# Mutating a nanobody against a bacterial monooxygenase

A lysine sits on a helix among mostly nonpolar neighbors, marking a site formed by helices, strands and a loop. The site belongs to the target, an antibiotic biosynthesis monooxygenase from Acetobacteraceae, and the binder is a nanobody. All structures and outcomes here are computed predictions, plausible but untested by experiment.

Target sequence: MSERTAFVVIAEFVARPERMGDFLVECRADAASSVGLEPGCRSFDAVVPDDAPDHVVLYEVYDSAAAFAAHKATAHYARFAQAVAEMTVGTPVVRSCTRVG

Starting nanobody: QVQLQESGGGTVQPGGSLKLSCSAAPEPFDDDYDVGWFRQAPGQEREFVAGIALMMDIIYYADSVKGRFTISRDNAMNAVYLQMNSVKAEDTAVYYCAAGRNLRNIHLADNYNYWGQGTQVTVSS

Predicted structure:
Amino acid sequence: MSERTAFVVIAEFVARPERMGDFLVECRADAASSVGLEPGCRSFDAVVPDDAPDHVVLYEVYDSAAAFAAHKATAHYARFAQAVAEMTVGTPVVRSCTRVG
Amino acid sequence: QVQLQESGGGTVQPGGSLKLSCSAAPEPFDDDYDVGWFRQAPGQEREFVAGIALMMDIIYYADSVKGRFTISRDNAMNAVYLQMNSVKAEDTAVYYCAAGRNLRNIHLADNYNYWGQGTQVTVSS
Repeated sequence: MSERTAFVVIAEFVARPERMGDFLVECRADAASSVGLEPGCRSFDAVVPDDAPDHVVLYEVYDSAAAFAAHKATAHYARFAQAVAEMTVGTPVVRSCTRVG
Repeated sequence: QVQLQESGGGTVQPGGSLKLSCSAAPEPFDDDYDVGWFRQAPGQEREFVAGIALMMDIIYYADSVKGRFTISRDNAMNAVYLQMNSVKAEDTAVYYCAAGRNLRNIHLADNYNYWGQGTQVTVSS
């Protein structure tokens, strides 16, 4: 990737019934720790679609694929991954993306 | 087309350990794959054991194996492993590796597109 090109991850989750509040806490914690502790994490946004209030979409921007690999090796990510397995249904829809704008 | 090959099956005593391996060919797994381990004992339906969504390394376990089995991946080879510890007689089965891209539900066998031929695990006292 070029120096201007970011490594972008878009992930969408469906929270289990009655677990959306807990899951949002975990999403916010992962976002805050990723931006605060990882030199390679440029931004990390969590949003809830207005038409799907039990969904969370994460928009994560890293310096590189290596920076995302480093993110997955952190303790705060391990906590988040456990929360996903416990608090969401199905499998997350996850895409790695090349930023073009 | 991916082809899956399991290895590491065999006979193990109750309380023992065994490590199963699943690799993809002709190319290794890429991060778009979700990989699952399923098992089937004679006269039983195939059941989910463990799965990993490789893009985010999200890991899922059946309740019956939680705390005893560990799923992992090898980045250098993109192999997926199932470490089986504290095995019980009930773990005796043919174990299958399965894969598909961006699955909707990693627990459901019908979601998977590719299946290995299976490897026998026998727990005998």

Numbering is sequential along each chain, with no antibody scheme applied. Each step mutates the parent, meaning the best design so far, and is compared with it.

At the start, the binder's CDR2 loop reaches the target's helices and strands through Met55, Met56, Ile58 and Tyr60, and its Asp57 forms a salt bridge with that lysine, Lys72. CDR3 runs along the target's loop, where the backbones of binder Arg104 and Ile106 hydrogen-bond to Thr91.

## Step 1: Y60V

Q: The binder's Tyr60, in CDR2, rests against Ala85 on a target helix. What does Y60V do?

A: It is strongly disfavored by the calculation, and the parent stays. No reliable binding arrangement emerges. Valine is probably too short to span the gap that the tyrosine ring fills.

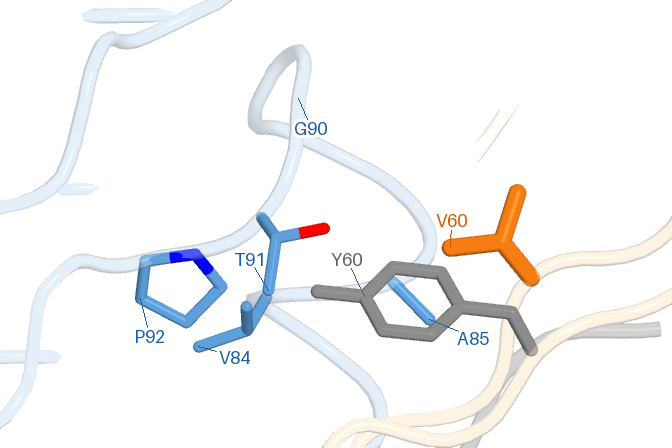
Y60V beside target Ala85 and Gly90 to Pro92, with the old side chain gray, the new one orange and target residues blue. These views use one predicted model apiece and draw its polar contacts as dashes; the discussion ignores those that don't recur across predictions.

## Step 2: L103W

Q: Binder Leu103, in CDR3, only grazes target Thr91. How does L103W fare?

A: It scores far below the parent and is dropped. The model cannot place this variant with confidence. Leucine's faint contact does not explain so large a loss; perhaps it helps shape CDR3.

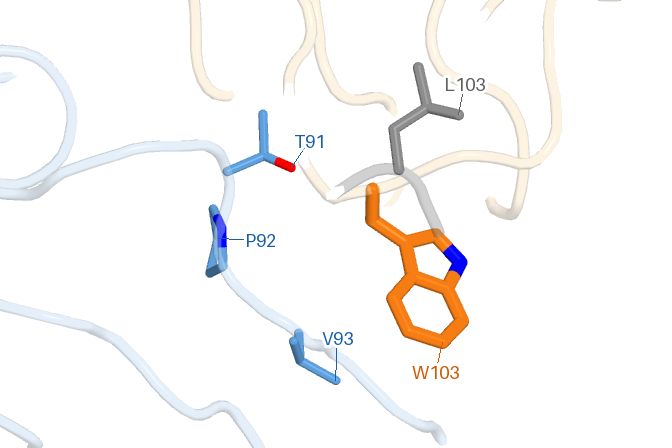
L103W with target Thr91, Pro92 and Val93.

## Step 3: N102R

Q: Binder Asn102, also in CDR3, lightly touches Val94 on a target strand. What follows from N102R?

A: The mutation is predicted to boost binding, and this design becomes the parent. Arginine brushes target Arg95, while binder Ile58 loses its packing against Ala81. These contacts do not account for the gain, though the longer side chain may reach the strand more easily.

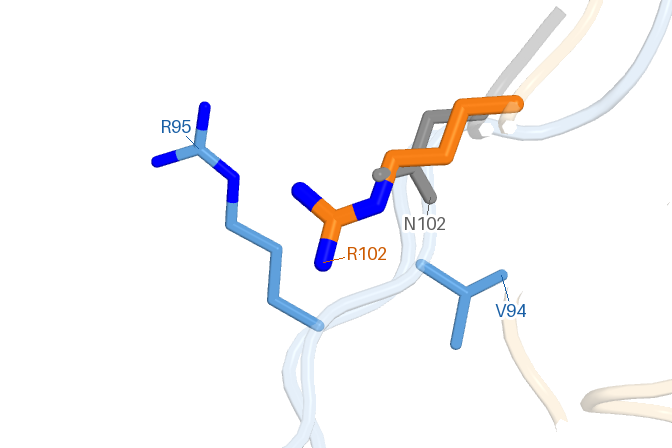
N102R with target Val94 and Arg95.

## Step 4: Y60F

Q: Y60F removes just the hydroxyl from binder Tyr60, which leans on target Ala85. What is the effect?

A: It is expected to reduce affinity sharply, so tyrosine stays. Phenylalanine only skims target Ala85, Gly90 and Pro92, and new packing elsewhere (binder Met55 on Ser96, binder Arg102 on Arg95) does not compensate. The hydroxyl may help seat the ring, although it shows no hydrogen bond to the target in the parent.

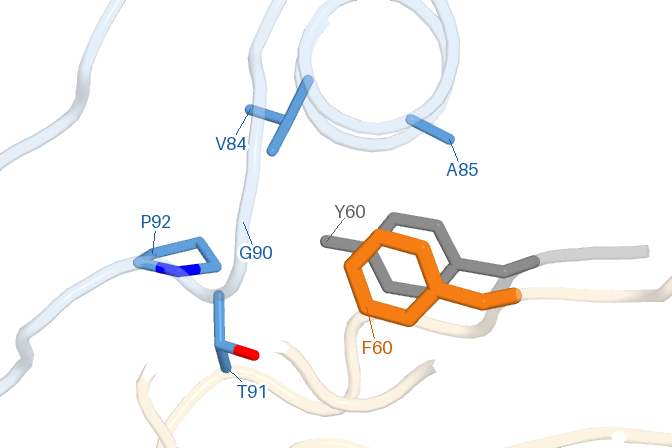
Y60F with target Val84, Ala85 and Gly90 to Pro92.

## Step 5: Y60I

Q: Y60I sets a branched aliphatic side chain where binder Tyr60 meets target Ala85. How does it compare?

A: It falls far below the parent and is set aside. The complex has no dependable predicted geometry, which suggests that hydrophobicity alone cannot replace tyrosine's shape and reach.

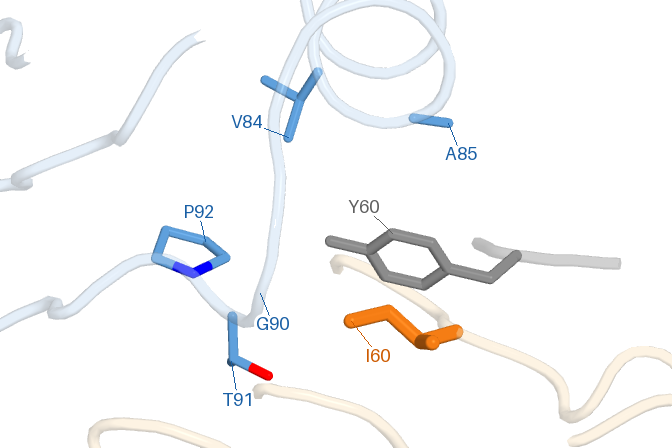
Y60I with target Val84, Ala85 and Gly90 to Pro92.

## Step 6: L103N

Q: Binder Leu103 makes marginal contact with target Thr91. What happens with the polar replacement L103N?

A: The calculation heavily disfavors it, and leucine remains. Again the binder finds no convincing placement. Since both a bulky aromatic and a small amide fare badly, CDR3 may rely on a medium-sized nonpolar residue to hold its conformation.

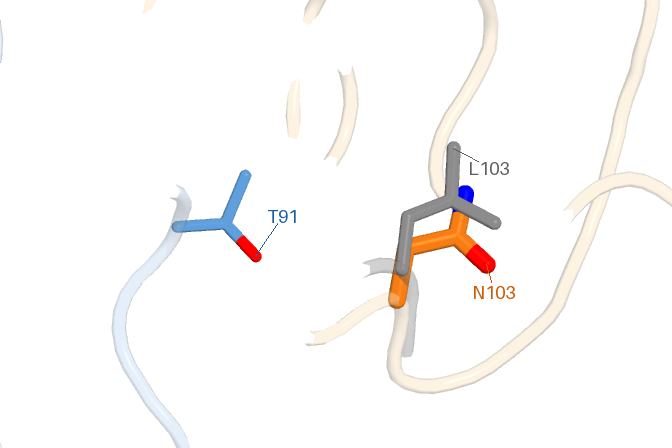
L103N with target Thr91.

## Step 7: N105D

Q: Binder Asn105, in CDR3, lies against Gly90 in the target's loop. What does N105D bring?

A: It is expected to enhance affinity and is carried forward alongside N102R. Aspartate has nearly the same shape and still sits against Gly90. No new contact explains the gain; the negative charge might steady a loop that carries Arg102 and Arg104.

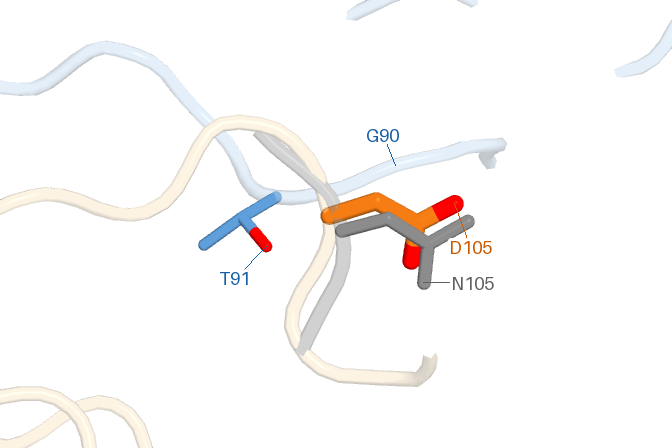
N105D with target Gly90 and Thr91.

## Step 8: Y60V

Q: In a parent now carrying Arg102 and Asp105, binder Tyr60 still contacts target Ala85. How does Y60V behave here?

A: It is predicted to diminish binding greatly and is discarded. Once more there is no trustworthy model of the complex, so the CDR3 mutations apparently do not relieve the need for tyrosine.

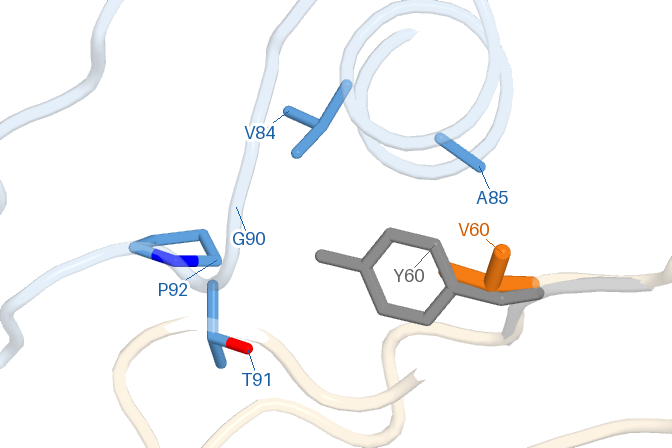
Y60V, laid onto the earlier design's pose, with target Val84, Ala85 and Gly90 to Pro92.

## Step 9: Y60D

Q: Y60D exchanges the binder ring that covers target Ala85 for a carboxylate. What results?

A: The variant scores far below the parent, which is retained. Its position on the target is uncertain. Aspartate is short, and its charge is probably a poor match for alanine's methyl group.

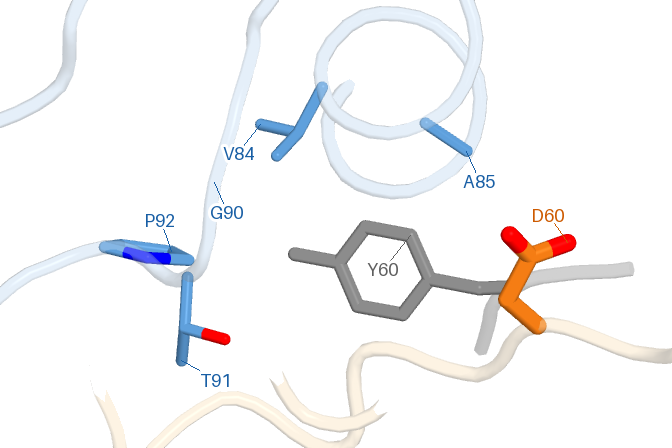
Y60D with target Val84, Ala85 and Gly90 to Pro92.

## Step 10: D34Y

Q: Binder Asp34, in CDR1, just reaches target Thr91. What is the outcome of D34Y?

A: A large drop in affinity is expected, and aspartate stays. Yet tyrosine packs against Thr91 and hydrogen-bonds to the backbone of target Pro92. These added contacts leave the loss unexplained; the ring may crowd CDR3, or the aspartate may support the binder's own structure.

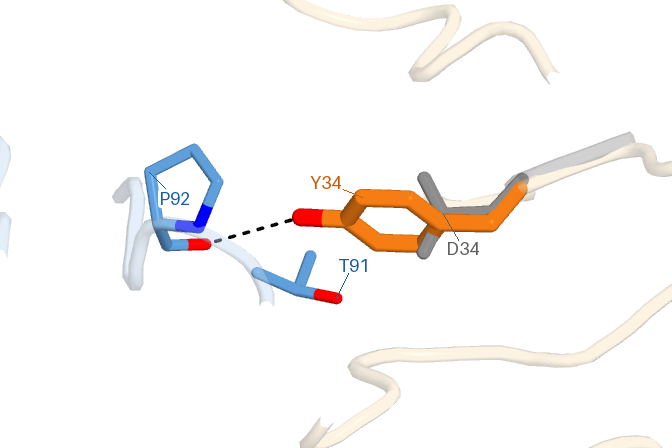
D34Y with target Thr91 and Pro92.

## Step 11: M56Y

Q: Binder Met56, in CDR2, nestles against target Phe13, Tyr77 and Val94, and its backbone hydrogen-bonds to Tyr77. What does M56Y do?

A: It is strongly disfavored by the calculation and goes no further. Tyrosine keeps the hydrogen bond and the Val94 contact, but trades packing on Phe13 and Tyr77 for target Phe68. Binder Asp57 also loses its salt bridge with Lys72. The rigid ring probably fits this hydrophobic patch poorly and displaces its neighbor.

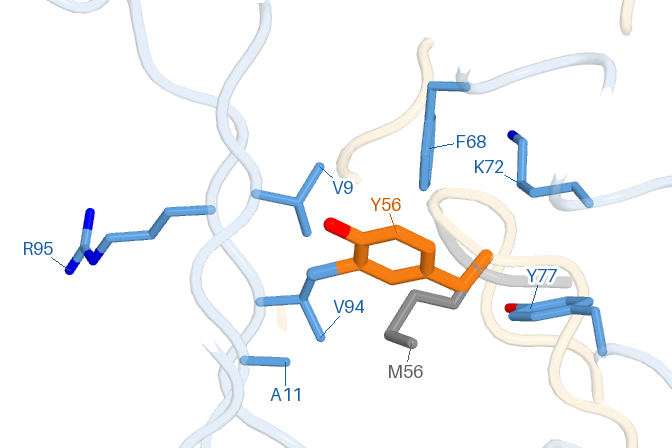
M56Y with target residues including Phe68, Lys72, Tyr77 and Val94.

## Step 12: D105V

Q: Binder Asp105 sits against target Gly90. How does the nonpolar replacement D105V fare?

A: It is predicted to diminish binding markedly, so the parent stands. Valine makes no lasting contact, and the backbone of binder Ile106 loses its hydrogen bond to target Thr91. CDR2 gains contacts, with Ile58 on Ala85 and Tyr60 packing on Thr91 and hydrogen-bonding to the Gly90 backbone, but these do not offset the loss. Valine's branching may distort CDR3.

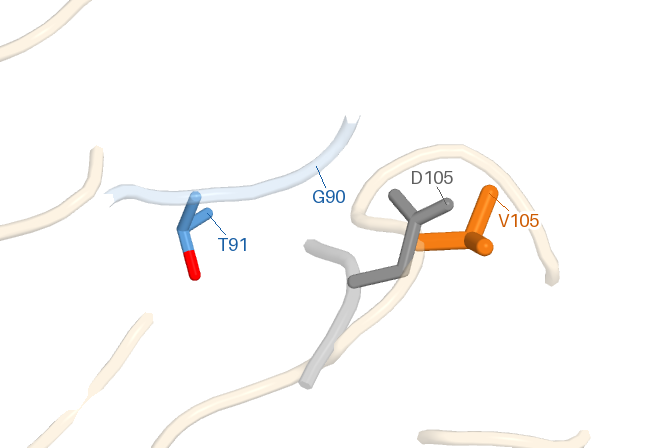
D105V with target Gly90 and Thr91.

## Step 13: D105E

Q: D105E keeps the charge of binder Asp105, next to target Gly90, and adds a methylene. What follows?

A: The design scores far below the parent and is not kept. Glutamate only glances off Gly90. Taken with asparagine and valine, this suggests that the position needs a short polar side chain, and that charge helps only at that length.

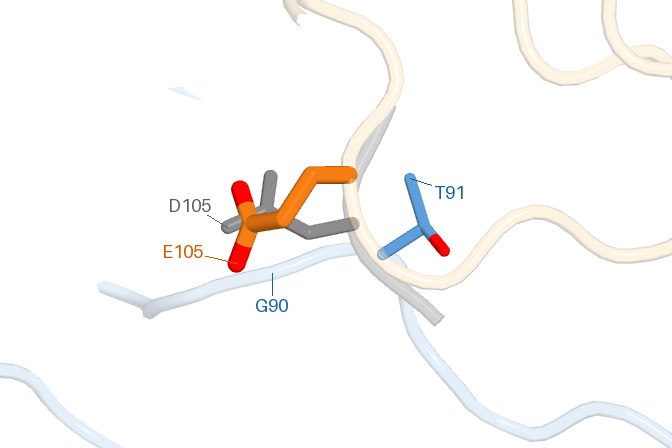
D105E with target Gly90 and Thr91.

## Step 14: Y60H

Q: Y60H puts a smaller, polar ring where binder Tyr60 touches target Ala85. What is the effect?

A: Histidine is expected to reduce affinity substantially and is dropped. No credible docking is found. Neither it nor phenylalanine substitutes for tyrosine, so the full-length ring and the hydroxyl together seem to matter.

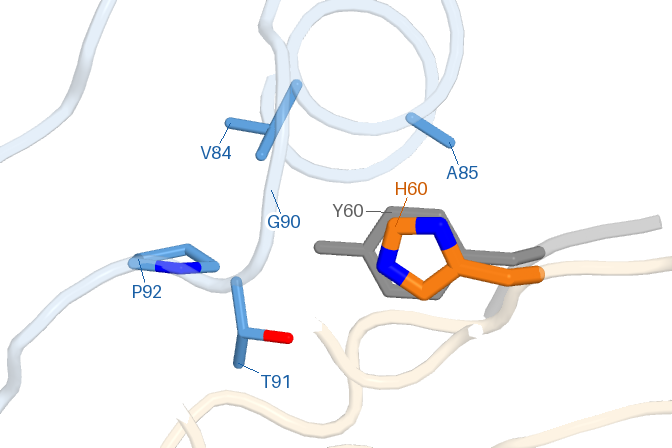
Y60H with target Val84, Ala85 and Gly90 to Pro92.

## Step 15: M55F

Q: Binder Met55, in CDR2, contacts target Val94, and its backbone hydrogen-bonds to Lys72. How does M55F compare?

A: It is favored by the calculation and joins N102R and N105D in the parent. Phenylalanine keeps both interactions and also packs against target Val9, Phe68 and Ser96, although binder Met56 stops packing on Tyr77. The ring probably fills a largely nonpolar space between helix and strands more completely than methionine does.

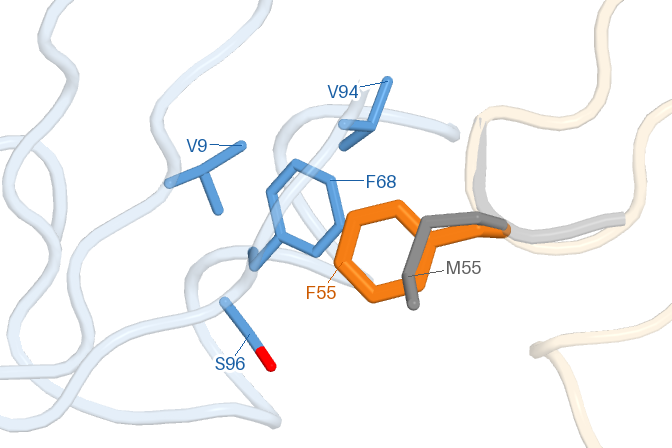
M55F with target Val9, Phe68, Val94 and Ser96.

## Step 16: H107R

Q: Binder His107, in CDR3, has no persistent contact with the target. What does H107R bring?

A: It scores about level with the parent and is not adopted. Arginine hydrogen-bonds to the backbone of target Ala85 but comes near the positive charge of target Arg16. Binder framework residue Arg73 also approaches Lys72. Repulsion may cancel the benefit of the new bond.

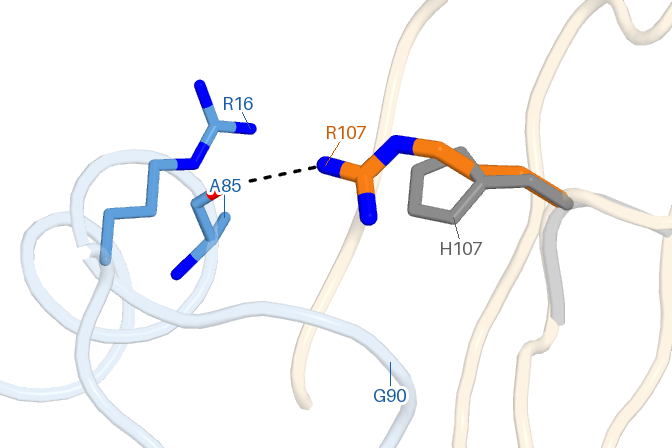
H107R with target Arg16, Ala85 and Gly90.

## Step 17: M56L

Q: Binder Met56 now packs against target Ala11, Phe13 and Val94, with its backbone bonded to Tyr77. What happens with M56L?

A: Predicted binding is essentially unchanged, and methionine stays. Leucine keeps the hydrogen bond and the Phe13 and Val94 contacts, exchanging Ala11 for Pro92, while binder Arg102 gains packing on Val94. The patch seems to accept a similarly sized aliphatic side chain more readily than tyrosine.

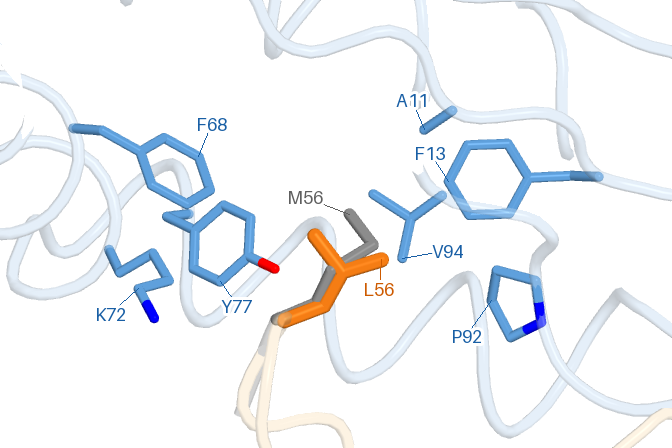
M56L with target residues including Ala11, Phe13, Tyr77, Pro92 and Val94.

## Step 18: P28R

Q: Binder Pro28, in CDR1, makes no stable contact with the target. What results from P28R?

A: The calculation shows no real preference, so the parent is kept. Arginine likewise stays clear of the target, though binder Ile58 gains packing on target Pro92. The position is probably too remote to matter much.

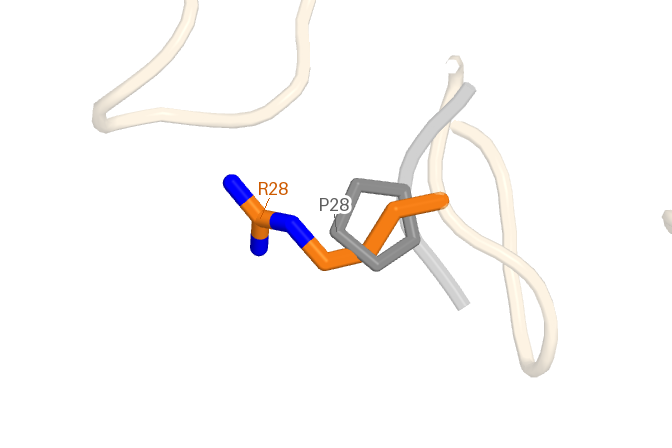
P28R, with no target residue close enough to be drawn.

## The resulting design

The best design comes from step 15 and carries M55F, N102R and N105D. It scores far above the starting nanobody, with a confidently predicted interface in which binder Arg102 hydrogen-bonds to the backbone of target Val94.

Final nanobody: QVQLQESGGGTVQPGGSLKLSCSAAPEPFDDDYDVGWFRQAPGQEREFVAGIALFMDIIYYADSVKGRFTISRDNAMNAVYLQMNSVKAEDTAVYYCAAGRRLRDIHLADNYNYWGQGTQVTVSS

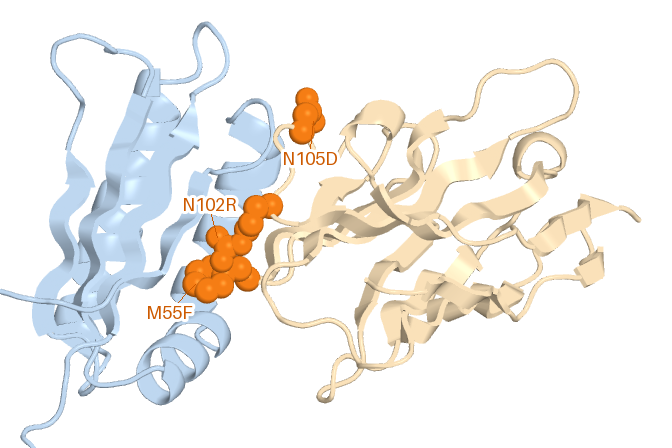
The whole final complex, with the target pale blue, the binder pale orange and side chains that differ from the start as orange spheres.

## What this target wants from a binder

In CDR2, the predictions favor phenylalanine at 55 against target Val9, Phe68, Val94 and Ser96, and methionine or leucine at 56 against Phe13 and Val94. They favor tyrosine at 60, on Ala85, over every replacement tried. Binder Asp57 pairs with Lys72 and Ile58 rests on Val84, though neither is tested by mutation.

In CDR3, they favor arginine at 102, leucine at 103 and a short polar residue at 105, preferably aspartate, beside target Gly90. The backbones of binder residues 104 and 106 hold target Thr91 through hydrogen bonds.

The predictions argue against replacing binder Tyr60 or Leu103, placing tyrosine at 34 or 56, and using valine or glutamate at 105. Arginine at 28 or 107 brings no expected gain. Overall, they favor side chains that fit closely while preserving the backbone hydrogen bonds, and extra contacts alone do not ensure a better design.